Mutating a nanobody against a bacterial NUDIX hydrolase

The target is a bacterial NUDIX hydrolase, or possibly one domain of it: MERHFSAGGVVIKKERGRPKVLLIKDGYGRWTWPKGHIEKGESPEQAAIREISEETGQKKIEVVEELGKQQYYFTLKGKKIFKTVYIFLVKAAAREKLAVQTSEVQCAGWFRPEEAAGRIEYKGSRSLLEEGIDIFRRKFC

The starting nanobody, numbered sequentially like the target: EVQLVESGGGLVQAGESLRLSCAASGSIAGYKSLGWYRQPPGKQREGVAAITNAGAEIYAESVKGRFAISKANAKNTVYLQMNSLRPEDTAVYYCKVKLPGPNYWGQGTQVTVSS

All structures and binding effects described here are computed predictions, not measurements.

The first design makes the mutation Asn53→Ile in the binder's CDR2, where the asparagine only grazes target Gln101. The predicted strength of binding shrinks sharply, and the variant has no reliable docked position. So faint a contact hardly explains this, though a branched, hydrophobic residue may suit the loop poorly. The starting nanobody remains the current lead.

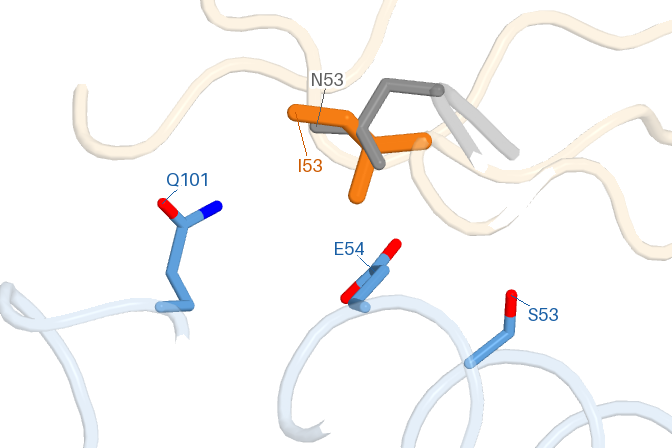
Asn53→Ile overlaid on the earlier pose near target Ser53, Glu54 and Gln101, with the old side chain gray, the new one orange and target residues blue. The close-ups each come from a single predicted structure, whose polar contacts are dashed; the text follows the consensus of the predictions, so the two can differ.

The next design pairs Thr52→Glu with Ala54→Glu in CDR2. The threonine rests against target Arg50 and Ser53 and hydrogen-bonds to that serine, while the alanine lies on target Gly57. Together the mutations are predicted to make the nanobody bind far worse, and no convincing complex forms. Added negative charge near target Glu54 is a plausible cause, but the two effects cannot be separated.

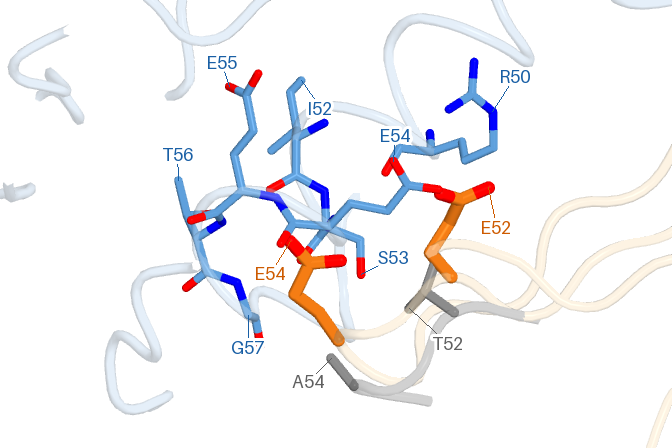
Thr52→Glu and Ala54→Glu overlaid on the earlier pose, near target Arg50, Ser53, Glu54 and Gly57.

Ser33→Trp changes a CDR1 residue that sits against target Arg50 and hydrogen-bonds to target Glu54. I'd call it a heavy loser for predicted binding. The model cannot place this variant with confidence, probably because the bulky indole neither fits the serine's space nor reproduces its hydrogen bond.

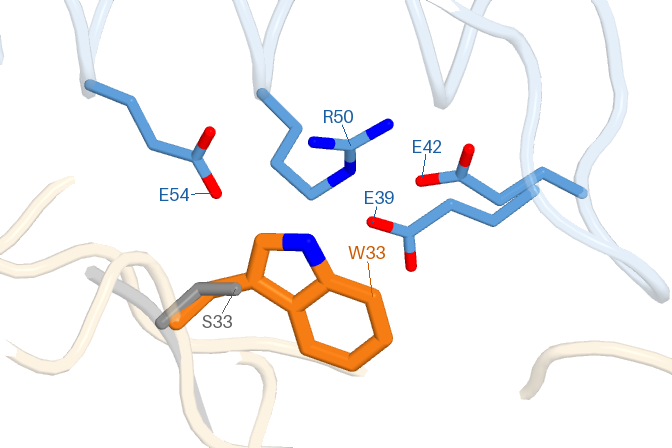
Ser33→Trp overlaid on the earlier pose, among target Glu39, Glu42, Arg50 and Glu54.

Ala56→Gln replaces a CDR2 methyl group that lies against target Lys59. After this mutation, the binder is expected to hold the target far more loosely than the current lead does. No dependable pose emerges, which suggests too little room for a longer, polar side chain.

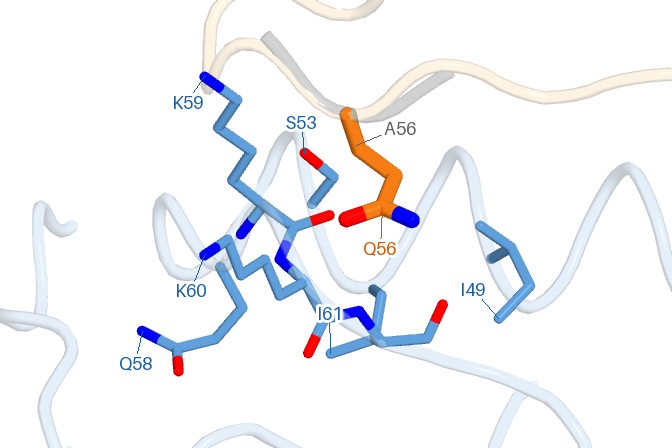
Ala56→Gln overlaid on the earlier pose, near target Ser53, Gln58 and Lys59.

Ala54→Asp alters only the binder residue that rests on target Gly57. For this binder, the mutation severely hinders predicted binding and leaves the docking uncertain. Glycine offers little but backbone, so a carboxylate here would probably shed water without gaining a partner, and target Glu54 may repel it.

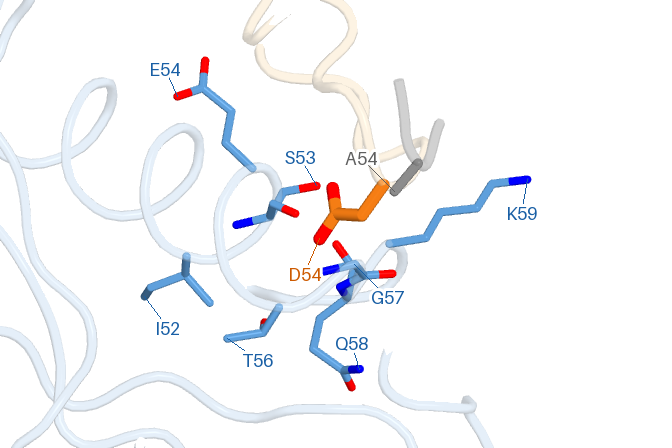
Ala54→Asp overlaid on the earlier pose, near target Glu54, Gly57 and Lys59.

Ile58→Leu swaps isomers at a CDR2 position that nestles against Gln46, Ile49 and Arg50 on a target helix. The predicted outcome, relative to the current lead, is a large loss, with no trustworthy binding mode. Leucine is similarly hydrophobic but branches one carbon farther out, so this patch seems to select for shape.

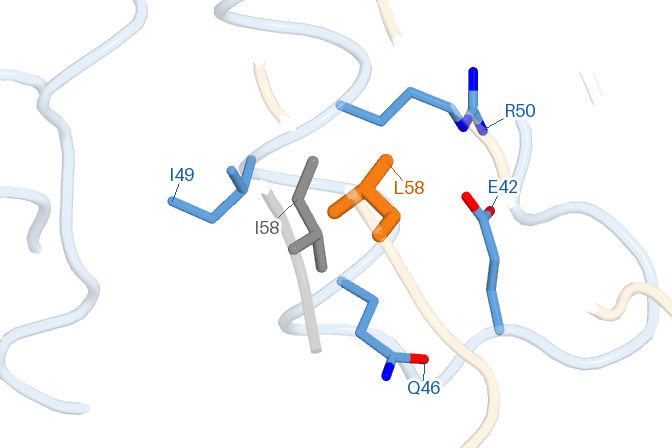
Ile58→Leu beside target Gln46, Ile49 and Arg50.

Another design combines Lys32→Asn in CDR1 with Asn53→Leu in CDR2. The lysine lies along target Glu54 and forms a salt bridge with target Glu104, while the asparagine brushes target Gln101. Computed binding strength falls steeply, and the complex is no longer well defined. Losing the salt bridge is an obvious suspect, but a hydrophobic residue at binder position 53 has already fared badly alone, so either mutation could be responsible.

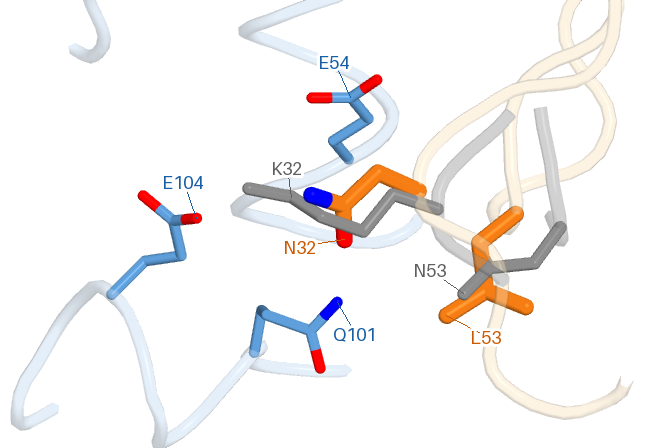
Lys32→Asn and Asn53→Leu overlaid on the earlier pose, with target Glu54, Gln101 and Glu104.

Lys96→Arg changes a CDR3 residue that forms a salt bridge with target Glu39. The mutation is predicted to make the nanobody bind far better, and this design becomes the current lead. Arginine keeps the bridge, although it also brings its charge close to the like-charged target Arg50. Its longer reach and broad guanidinium group may engage the glutamate well enough to outweigh that repulsion.

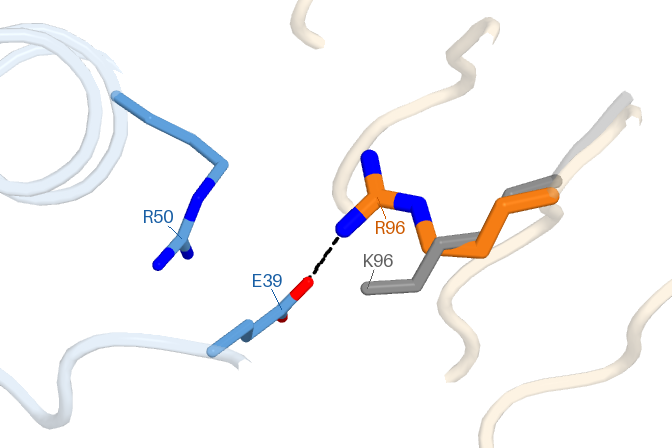
Lys96→Arg with target Glu39 and Arg50.

On this Arg96 background, Gly55→Arg and Ala56→Tyr enter CDR2 together. The glycine skims target Lys59, and the alanine rests against it. I'd rate the pair a major setback for predicted binding, as no credible complex results. The arginine may repel the lysine, the tyrosine may crowd it, or the loop may need its glycine.

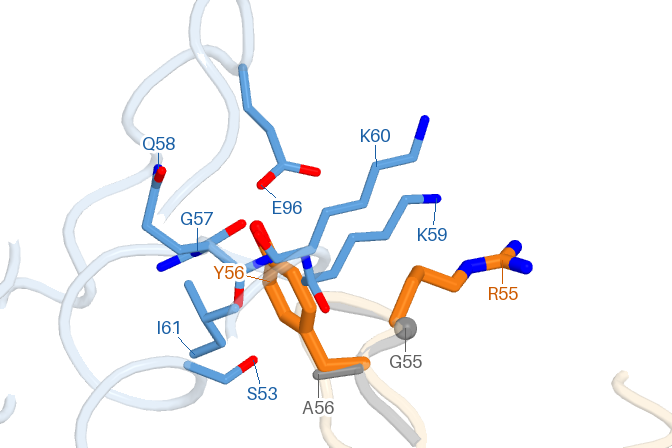
Gly55→Arg and Ala56→Tyr overlaid on the earlier pose, near target Gly57, Gln58 and Lys59.

Asn53→Gln lengthens by one carbon a binder side chain that, in the current lead, lightly touches target Glu54 and Gln101. The modelled variant holds the target more loosely than the current lead does. Glutamine finds no lasting contact, and the backbone hydrogen bond from framework Gly47 to target Gln46 disappears. The binder may settle slightly differently, though the contacts do not show why.

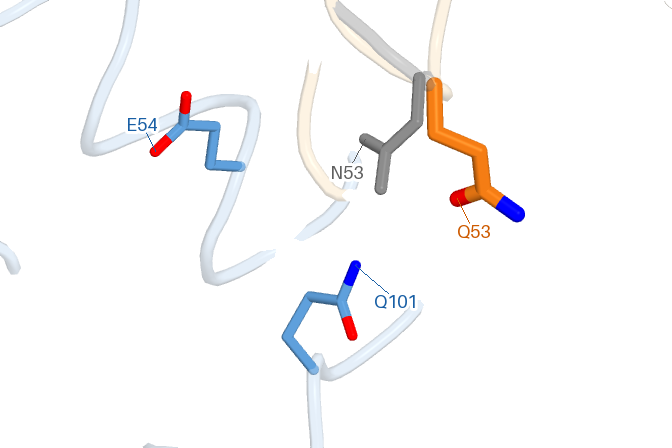
Asn53→Gln near target Glu54 and Gln101.

Asn103→Arg alters a CDR3 residue in glancing contact with target Glu39. This mutation hinders predicted binding, even though the arginine lies against Glu39 and forms a salt bridge with it. Binder Arg96 and Lys98 already pair with that glutamate, so another positive charge may add more repulsion than attraction. A new contact is not necessarily a net gain.

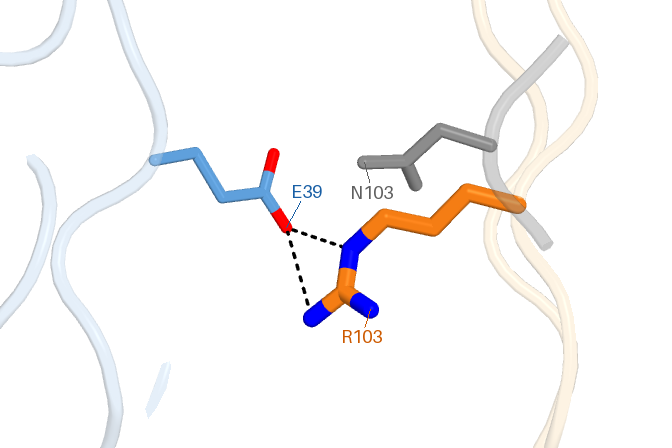
Asn103→Arg beside target Glu39.

Gly55→Tyr puts an aromatic ring on the CDR2 residue that just reaches target Lys59. Against the current lead, the computed result is a large loss, and the binder's placement becomes unreliable. Both designs that replace this glycine fare badly, so the loop may depend on backbone angles that glycine adopts most easily.

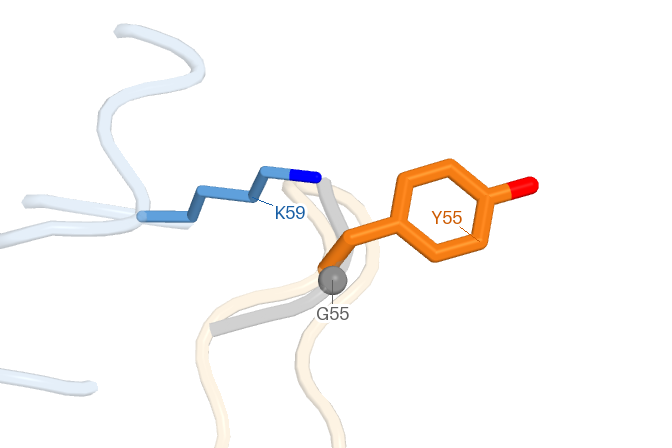
Gly55→Tyr overlaid on the earlier pose, next to target Lys59.

Lys32→Thr comes paired with Ala54→Leu. In the current lead, the binder's lysine lies against target Glu54 and Glu104, forming a salt bridge with the latter, and its alanine covers target Gly57. Predicted binding strength drops greatly, with no clear docking solution. Both designs that remove Lys32 do poorly, which fits a need for its charge, but each carries a second mutation that could be the cause.

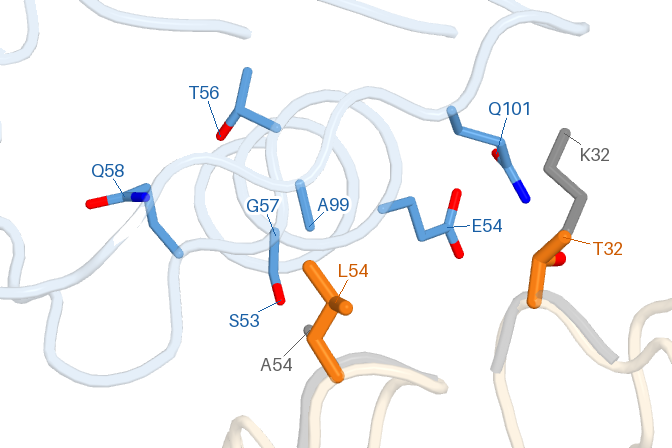
Lys32→Thr and Ala54→Leu overlaid on the earlier pose, near target Glu54, Gly57, Ala99 and Gln101.

Lys98→Arg changes a CDR3 residue that forms salt bridges with target Glu39, Glu51 and Glu54 while sitting near the positive target Arg50. It is expected to make the nanobody bind much better, and the design, with both Arg96 and Arg98, becomes the current lead. The new arginine keeps those bridges and now presses against Glu39 and Arg50. Binder Ser33 also comes to rest on target Glu54, while binder Gly47 loses its hydrogen bond to target Gln46. A flat guanidinium group can share hydrogen bonds among carboxylates and lie against another arginine, which probably suits this cluster.

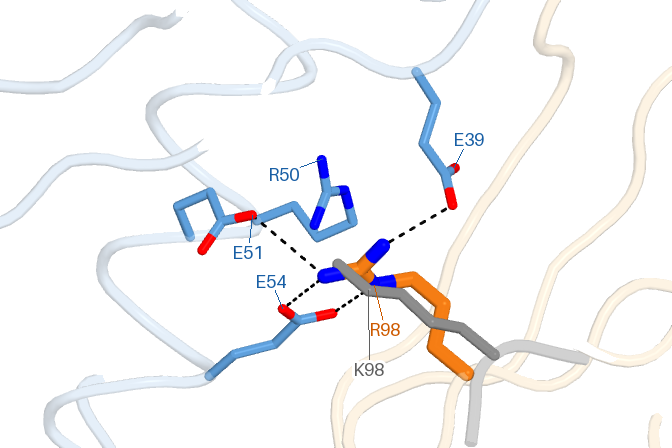
Lys98→Arg among target Glu39, Arg50, Glu51 and Glu54.

Ala56→Gly removes the binder's methyl group that rests on target Lys59. I'd call this a big step down in predicted binding. The glycine only brushes target Ser53 and Lys59. Elsewhere, binder Gly47 regains its bond to target Gln46, binder Thr52 meets target Glu54, and binder Arg96 no longer sits close to target Arg50, but these shifts do not compensate. With both larger and smaller residues faring badly, alanine seems to fill the space while keeping the loop steady.

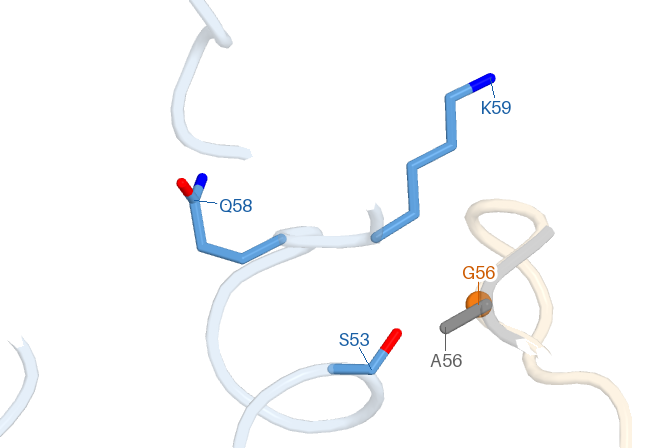
Ala56→Gly near target Ser53, Gln58 and Lys59.

Thr52→Tyr replaces the CDR2 residue that lies against target Arg50 and Ser53 and hydrogen-bonds to the serine. After this mutation, the predicted hold is far looser than the current lead's, and no stable arrangement is found. Like the glutamate tried here earlier, tyrosine is probably too long to fit against the helix and keep that bond.

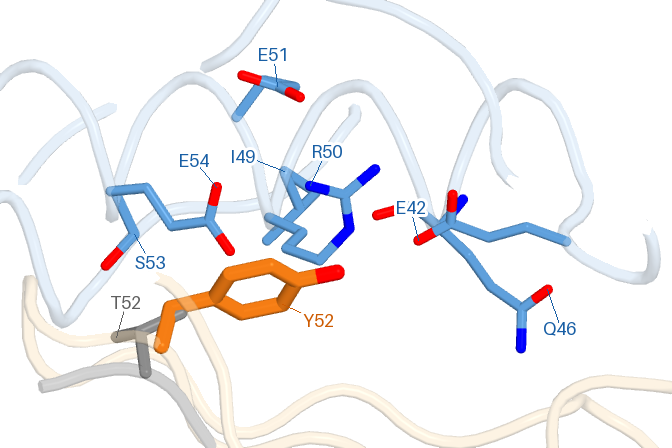
Thr52→Tyr overlaid on the earlier pose, near target Ile49, Arg50, Ser53 and Glu54.

Asn53→Arg and Ala54→Tyr change neighboring CDR2 residues. In the current lead, the asparagine has no persistent target contact and the alanine rests on target Gly57. For this binder, the pair helps predicted binding, and the design becomes the current lead. Tyr54 spreads across target Glu54, Gly57 and Ala99, Arg53 grazes target Gln101, and binder Gly47 recovers its hydrogen bond to target Gln46. A flat ring may cover this surface in a way that aspartate, glutamate and leucine cannot, and the arginine may benefit from acidic surroundings. Neither mutation is tested alone, so the credit belongs to the pair.

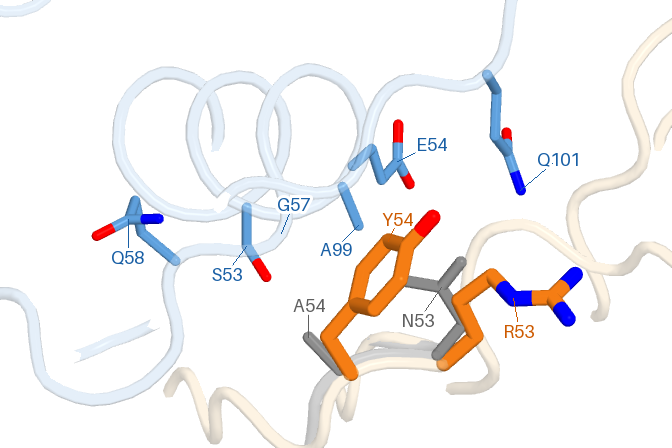
Asn53→Arg and Ala54→Tyr near target Glu54, Gly57, Ala99 and Gln101.

The best design overall carries Asn53→Arg, Ala54→Tyr, Lys96→Arg and Lys98→Arg. It is predicted to bind far better than the starting nanobody, with a confidently modelled interface.

Its sequence is: EVQLVESGGGLVQAGESLRLSCAASGSIAGYKSLGWYRQPPGKQREGVAAITRYGAEIYAESVKGRFAISKANAKNTVYLQMNSLRPEDTAVYYCRVRLPGPNYWGQGTQVTVSS

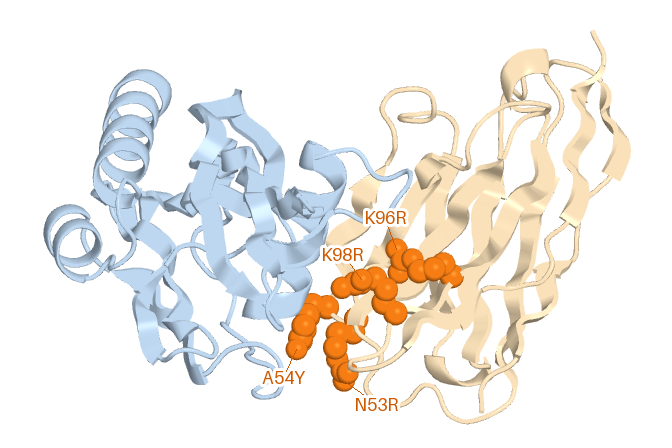
The whole final complex, with the target pale blue, the binder pale orange and the side chains that differ from the start as orange spheres.

The predictions favor a binder that meets this target's glutamates with well-placed positive charge. Arginine is preferred to lysine at binder position 96, facing target Glu39, and at position 98, facing target Glu39, Glu51 and Glu54. Binder Lys32, which pairs with target Glu104, appears worth keeping. Binder Tyr37 and Asn103 hydrogen-bond to target Glu39 in the best design, and an extra arginine at position 103 is disfavored.

Along the target helix, the predictions favor a close fit: small hydroxyl-bearing Ser33 and Thr52 on the binder to hydrogen-bond with target Glu54 and Ser53, and binder Ile58 against target Gln46, Ile49 and Arg50. Framework Tyr37 and Gly47 hold target Gly41, the latter backbone to backbone. Beyond the helix, the binder does best with Gly55 and Ala56 beside target Lys59, and with an aromatic Tyr54, accompanied by Arg53, over target Gly57 and Ala99. The changes they argue against are bulk at binder positions 33, 52, 55 and 56, glycine at 56, acidic residues at 54, aliphatic residues at 53, and even the seemingly mild switch to leucine at 58.